A tryptophan on one of the target's helices lay in the middle of the binding site, with leucines nearby and a loop rich in acidic residues farther along the surface. The target was an Oscillatoriophycideae protein, or one domain of it, resembling PIN-domain nucleic acid-binding proteins.

Target sequence: MIEFVLDCSVAISWCLVDEDNDSANAVLDIMPNAEAFVPEIWSLEIVNTLLVAERRNRMMVEQTQASINWLQSLLITIFGLPPR

Starting minibinder, 94 residues: SRSQLRKFRYRSMRLIDAAFNKGIDSETIEIMIEMGKQMAEIYFERRGVTDEEIIEEVDELLEELLELLKNGGAEDEEEANEIRDEIVEIMEAN

In silico complex, binder last:
């Protein structure tokens, strides 16, 4: 079982239909056998970054909300603020 | 862009799981399928695929998948996975 911290920018790239980011997509190869950890503020970072993408016309409003809902359905473990 | 195909497969795998096992809402399913159509179109465009029948076939399979995700019961999850695999096969072959 591989444990790693999932960066906000990686998850965002998965939500952008026109993004072809080899590094971010390589993370998908390990996801079935890995446990991804995110800090408590990750959700705020996700929402803020998606809203910026929306303002820059990379996402429609409906796509932003659907992407947030979809990301919440992923098996991702939230941990406290590091370091403690 | 094999990386884009990997992303498409993973997104559709998790959407199917969410629809049948996590209780994701119908509006989210509809929008995620539409985004899937956009991803497939971009994938084919970047590979130089101009055959509209291939693009249309993928669009039709995604519509079929959408109906299963919105209206299907637990017995339909295997069929949904099969439709996803068929889409991926078409994309890999072109």
């Amino acid at each position: 079982m591989i444990e790693f911290v999932l960066d906000c920018s990686v998850a965002i790239s998965w939500c952008l239909v026109d993004e072809d980011n080899d590094s971010a997509n390589a993370v998908l190869d390990i996801m079935p056998n890995a446990e991804a950890f995110v800090p408590e503020i990750w959700s705020l970072e996700i929402v803020n970054t998606l809203l910026v993408a929306e303002r820059r016309n990379r996402m429609m409003v409906e796509q932003t909300q659907a992407s947030i809902n979809w990301l919440q359905s992923l098996l991702i473990t939230i941990f406290g603020l590091p370091p403690r | 862009s094999r990386s884009q195909l990997r992303k498409f497969r993973y997104r559709s795998m998790r959407l199917i799981d969410a629809a049948f096992n996590k209780g994701i809402d119908s509006e989210t399913i509809e929008i995620m399928i539409e985004m899937g159509k956009q991803m497939a179109e971009i994938y084919f465009e970047r590979r130089g695929v101009t055959d509209e029948e291939i693009i249309e076939e993928v669009d039709e399979l995604l519509e079929e998948l959408l109906e299963l995700l919105k209206n299907g019961g637990a017995e339909d999850e295997e069929e949904a996975n099969e439709i996803r695999d068929e889409i991926v096969e078409i994309m890999e072959a072109n």

Every structure and every effect on binding described here was computed, not measured.

The binder's first helix ran from the target's acidic loop past Trp14 and Leu28 to Trp70. Its second helix covered the target's Val17 and the stretch from Glu62 to Trp70. Every substitution was made in the binder, on the best design up to that point, called the working design.

The first mutant had methionine in place of Tyr10, leucine in place of Arg14 and valine in place of Ile31, and was predicted to bind better. Met10 kept the target's Leu28 and traded Met31 for Asp29 and Pro32. Leu14 added Leu28 and Pro32 to the arginine's partners, Trp70 and Leu74, while Val31 preserved the isoleucine's contacts. This largely nonpolar patch plausibly suited uncharged side chains, though no single substitution could be credited. All three entered the working design.

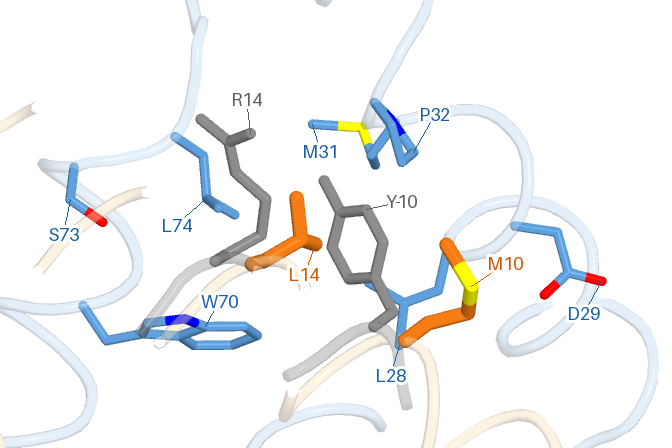
Leucine in place of Arg14 and methionine in place of Tyr10 near target Leu28, Pro32, Trp70 and Leu74, with old side chains gray, new ones orange and target residues blue. Each close-up shows one of several predicted models, with close polar atoms joined by dashes; the text counts only contacts that most of the models share.

With leucine in place of Gln4 and aspartate in place of Leu14, predicted affinity was lower. Asp14 kept only the target's Trp70, giving up Leu28, Pro32 and Leu74, and Leu4 met Asp20 through a backbone hydrogen bond instead of packing. A carboxylate among nonpolar groups was a likely cost, since it sheds water without finding a partner.

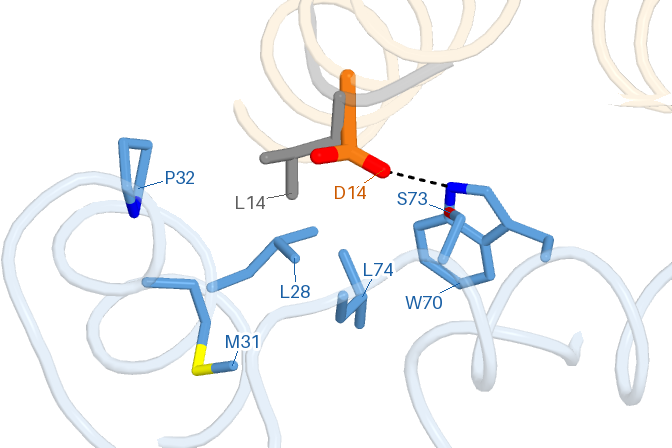
Aspartate in place of Leu14, with target Leu28, Pro32, Trp70 and Leu74.

Glutamine in place of Ile24, together with phenylalanine in place of Met35, made predicted binding much weaker. Ile24 had rested against the target's Trp70, which the glutamine only grazed. Phe35 touched the same target residues as the methionine, Val17 and Gln63, so the contacts did not explain the size of the loss.

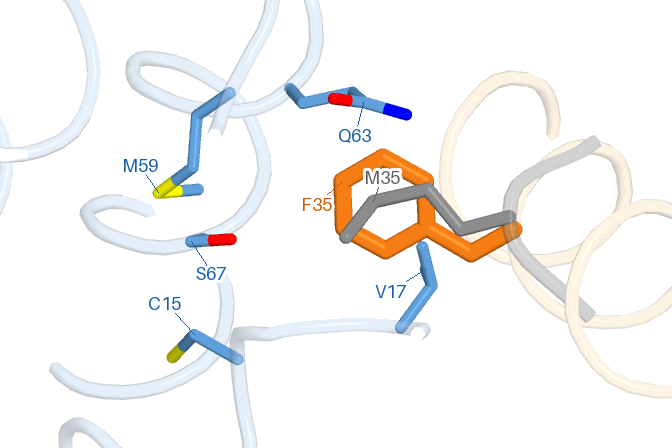
Phenylalanine in place of Met35, with target Cys15, Val17 and Gln63.

A mutant with phenylalanine in place of Val31 and glutamine in place of Met35 was predicted to bind worse. Gln35 kept its neighbours and added a hydrogen bond to the backbone of target Cys15. However, Phe31 lost the target's Gln63, and binder Met32 lost Ala66. The bulky ring may have disturbed the fit between helices.

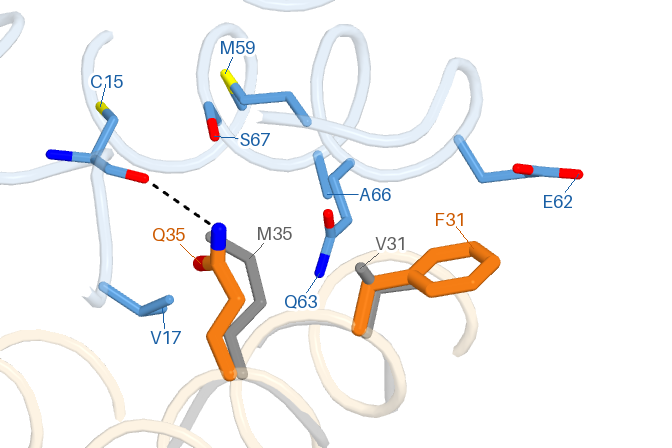
Glutamine in place of Met35 and phenylalanine in place of Val31, with target Cys15, Val17, Glu62, Gln63 and Ala66.

Asparagine in place of Lys7, glutamine in place of Arg9 and proline in place of Lys22 gave a far lower predicted affinity. Lys7 had packed against the target's Trp14 and hydrogen-bonded to the backbone of Ser13, Leu16 and Glu19, as an ammonium group can when surrounded by carbonyl oxygens. The shorter Asn7 reached only Asn25 and Leu28. The other two positions had little contact to lose, although proline could have strained the helix.

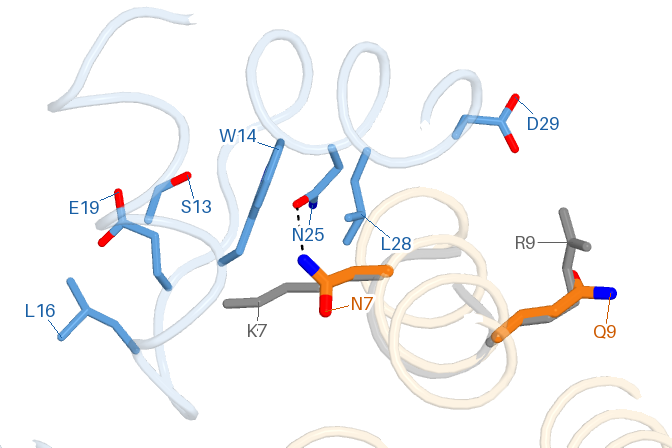
Asparagine in place of Lys7 and glutamine in place of Arg9, with target Ser13, Trp14, Leu16, Glu19, Asn25 and Asp29.

With proline in place of Arg11, alanine in place of Leu15 and tryptophan in place of Asp25, the binder was predicted to bind far worse. No reliable pose emerged, so new contacts could not be read. Arg11 had bonded to the backbone of target Trp14 and leaned on Trp70, whereas the other two residues had been peripheral. A mid-helix proline was a reasonable suspect.

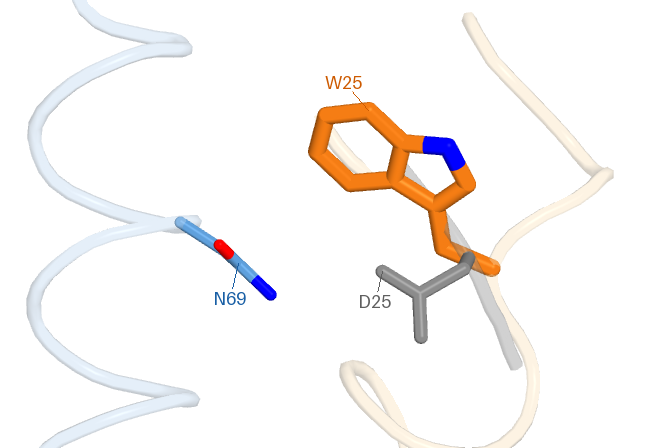
Tryptophan in place of Asp25 near target Asn69, with the mutant laid onto the earlier design's pose.

Tyrosine in place of Arg11 and lysine in place of Ile42 weakened predicted binding. Tyr11 still met the target's Trp70 but made no bond to the Trp14 backbone. Lys42 stayed beside Asp18 and lost the isoleucine's nonpolar contact with Val17. A new salt bridge from binder Arg46 to target Asp20 apparently did not compensate.

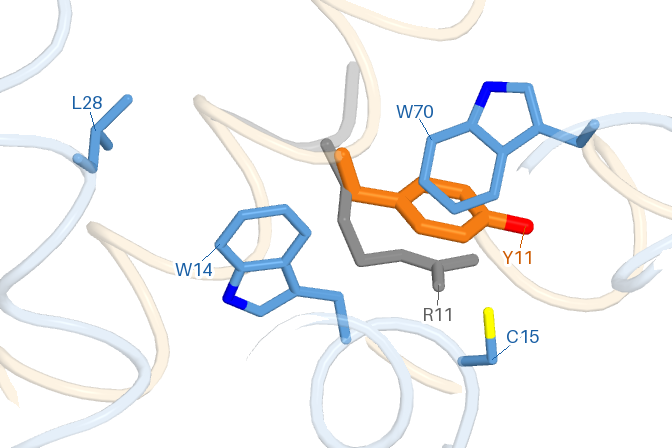
Tyrosine in place of Arg11, with target Trp14 and Trp70.

Predicted affinity was lower with glutamine in place of Arg6 and asparagine in place of Lys7. The neutral Gln6 could not keep the salt bridge to target Asp29, and Asn7 again settled on Asn25, short of the loop backbone. The decline was smaller than in the earlier asparagine mutant, suggesting that the accompanying substitutions mattered too.

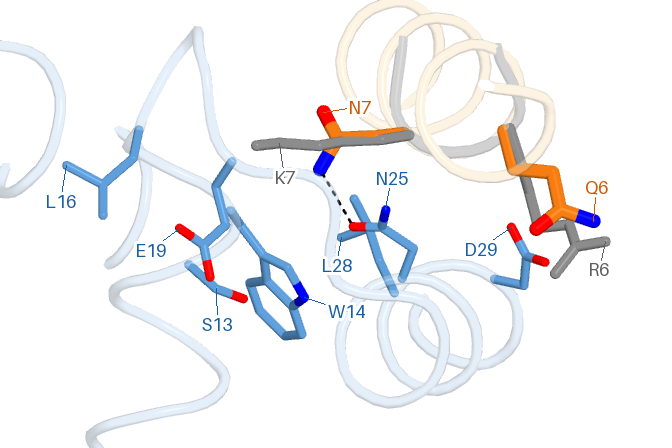
Asparagine in place of Lys7 and glutamine in place of Arg6, with target Ser13, Leu16, Glu19, Asn25 and Asp29.

The mutant with arginine in place of Ser1, tyrosine in place of Arg9 and threonine in place of Ile24 was predicted to bind worse. Arg1 lost the serine's hydrogen bond to target Asp20 despite its complementary charge. Thr24 withdrew from the target's Trp70, and Tyr9 found no lasting partner.

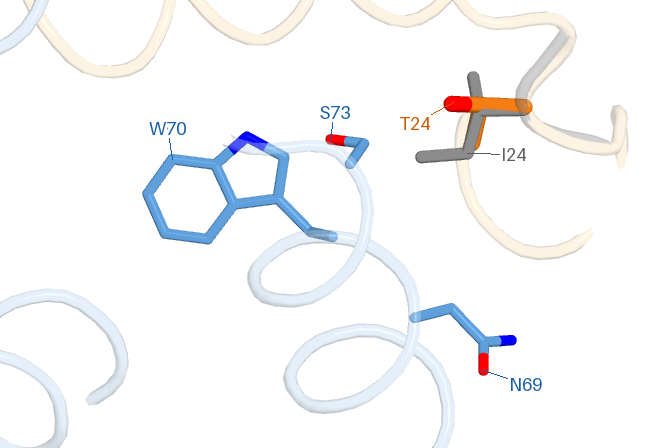
Threonine in place of Ile24, with target Asn69, Trp70 and Ser73.

With arginine in place of both Gln4 and Glu79, predicted binding was stronger. Gln4 had simply packed against target Asp20. Arg4 added a salt bridge to it and a hydrogen bond to the backbone of Asp18, a bond that binder Arg46 lost. Arg79 made no steady contact, but its charge may also have suited this acidic target. Both arginines were carried into the working design.

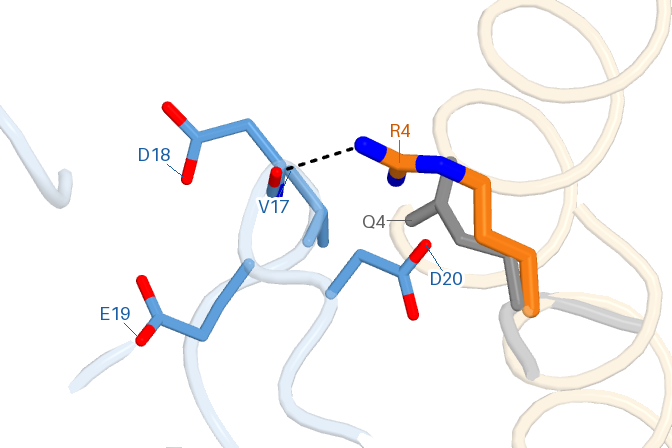
Arginine in place of Gln4, with target Val17, Asp18, Glu19 and Asp20.

Lysine in place of Arg6, with alanine in place of both Met32 and Met39, lowered predicted affinity. Lys6 packed against target Asp29, which the arginine by then only brushed. Ala32, however, lost the target's Ala66 and Trp70, and Ala39 scarcely reached Val17. Methyl groups were probably too short to cover these surfaces.

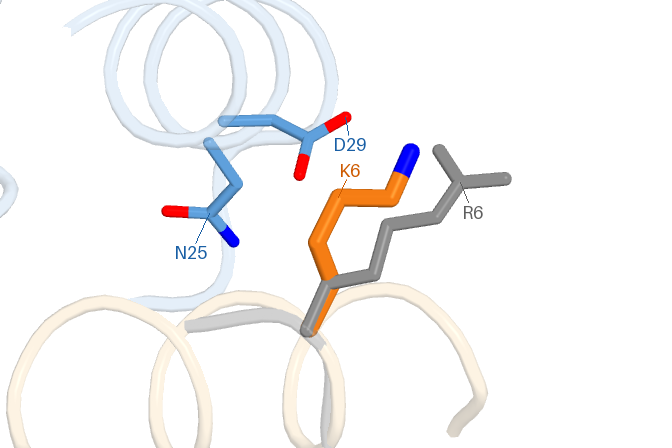
Lysine in place of Arg6, with target Asn25 and Asp29.

A mutant with tyrosine in place of both Met35 and Gln38 was predicted to bind much worse, and could not be placed with confidence. Both original residues had touched the target's Val17 and Gln63, with Gln38 hydrogen-bonding to the latter. Two rigid rings may have overcrowded that space.

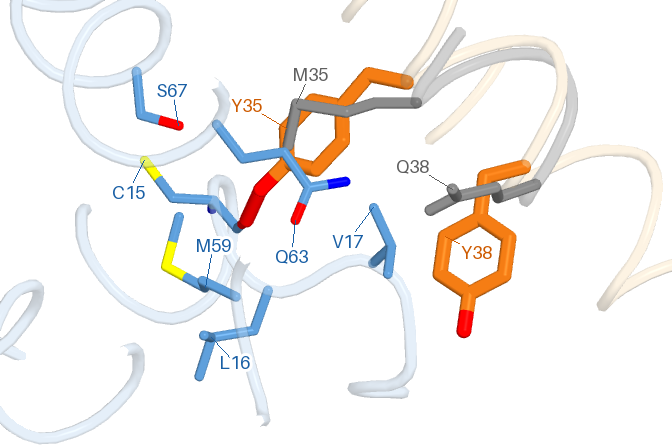
Tyrosine in place of Met35 and Gln38, with target Cys15, Val17, Met59 and Gln63.

Isoleucine in place of Ser12 and serine in place of Glu53 raised predicted affinity. Neither position touched the target steadily before or after, and binder Ile24 even lost its contact with target Trp70, so the contacts offered no explanation. An effect on the binder's fold or net charge was conceivable. The working design took on both substitutions.

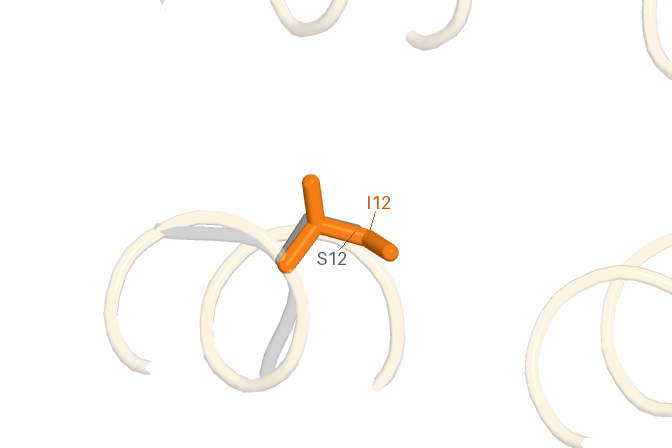
Isoleucine in place of Ser12, with no target residue close enough to be drawn.

With serine in place of Lys7, histidine in place of Met10 and leucine in place of Arg11, predicted binding was far weaker. Ser7 reached only the target's Asn25, and Leu11 kept Trp70 without bonding to Trp14. His10 gained a hydrogen bond to Asp29 but lost Pro32. Binder Arg4 found new backbone bonds while losing its salt bridge. Removing both Lys7 and Arg11 probably loosened the first helix's hold.

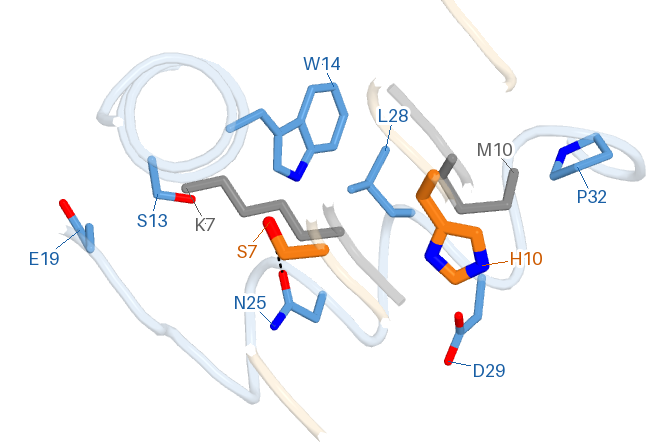
Serine in place of Lys7 and histidine in place of Met10, with target Ser13, Trp14, Asn25, Asp29 and Pro32.

Tyrosine in place of Lys7 and alanine in place of Val31 gave a much lower predicted affinity. The model yielded no trustworthy pose. A broad, neutral ring seemed a poor replacement for the slender lysine that had reached the target's backbone, though the alanine's share was unknown.

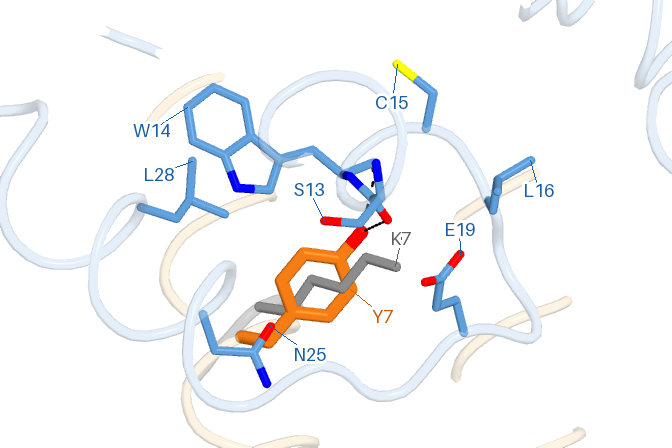
Tyrosine in place of Lys7, with target Ser13, Trp14, Leu16, Glu19 and Asn25.

The mutant with lysine in place of Met10 and tryptophan in place of Leu15 was predicted to bind far worse. Lys10 lost the target's Pro32. Trp15 packed against Trp70, which the leucine had hardly reached, but binder Arg11 lost that contact, and binder Ser3 lost some of its hold on Asp22 and Asn25. The large ring may have displaced the helix.

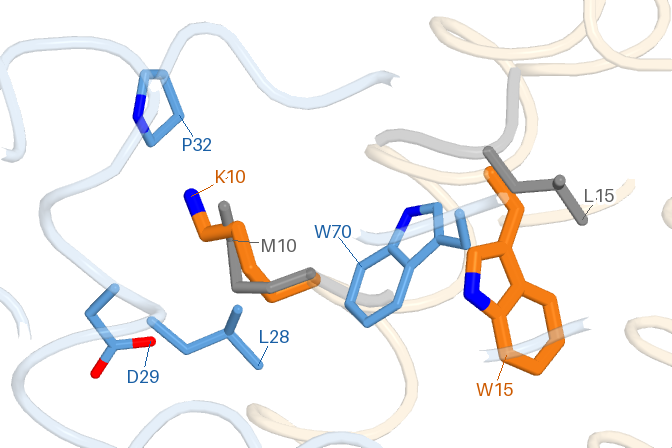
Lysine in place of Met10 and tryptophan in place of Leu15, with target Leu28, Asp29, Pro32 and Trp70.

Leucine in place of Arg11 and glutamate in place of Lys22 left predicted binding much weaker. Leu11 only skimmed the target's Trp14, Leu28 and Trp70, and could not supply the arginine's hydrogen bond. Glu22 came closer to target Leu75 than the lysine had, but brought negative charge toward an acidic protein.

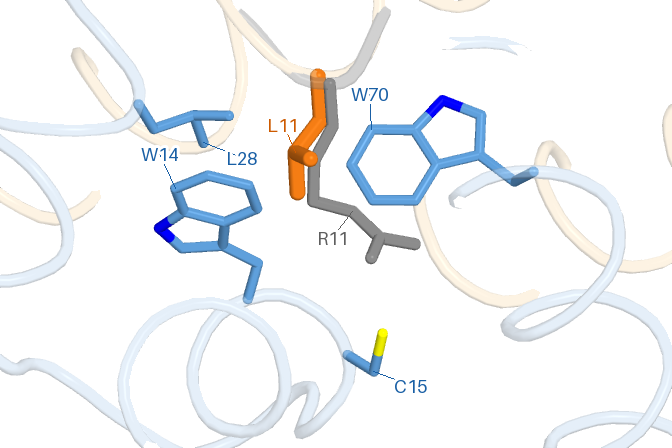
Leucine in place of Arg11, with target Trp14, Leu28 and Trp70.

With arginine in place of Lys7, lysine in place of Met10 and alanine in place of Val31, predicted affinity was lower. Arg7 kept the lysine's backbone bonds and added one to target Val17. Lys10 retained the methionine's partners and bonded to the backbone of Asp29. Ala31 lost the target's Gln63 and Ala66, which may have outweighed these gains, as might the cost of burying Lys10's charge.

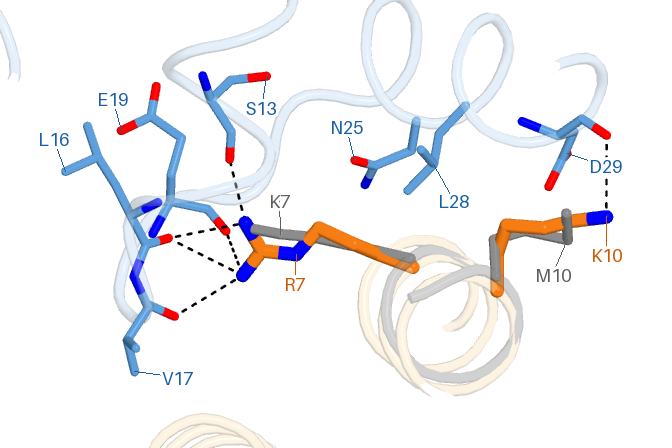
Arginine in place of Lys7 and lysine in place of Met10, with target Ser13, Leu16, Val17, Glu19 and Asp29.

The best design overall combined Arg4, Met10, Ile12, Leu14, Val31, Ser53 and Arg79. It had a confidently modelled interface and was predicted to bind far better than the starting binder.

Final sequence: SRSRLRKFRMRIMLLIDAAFNKGIDSETIEVMIEMGKQMAEIYFERRGVTDESIIEEVDELLEELLELLKNGGAEDEERANEIRDEIVEIMEAN

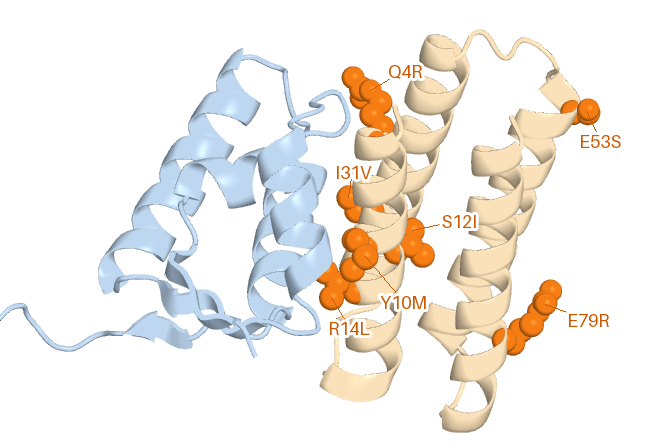
The final complex, with the target pale blue, the binder pale orange and side chains that differ from the start shown as orange spheres.

Because substitutions always came in groups, the lessons for individual positions remained inferences. At the target's acidic loop and Trp14, the predictions favored long, positively charged hydrogen-bond donors: Arg4 beside Asp20, and Lys7 and Arg11 directed at the backbone. Nearby, binder Ser3 bonded to the target's Asp20, Asp22 and Asn25.

Elsewhere they favored nonpolar side chains of moderate size. Binder Met10 and Leu14 covered the target patch from Leu28 and Pro32 to Trp70 and Leu74, Val31 and Met32 lay against Ala66, and Met35, Met39 and Ile42 surrounded Val17, with Gln38 bonding to Gln63.

The choices to avoid, judging by the predictions, were uncharged residues at binder positions 7 and 11, charges at 10 and 14, proline in the first helix, aromatic rings at 15, 31, 35 and 38, and alanine where the second helix needed to reach the target.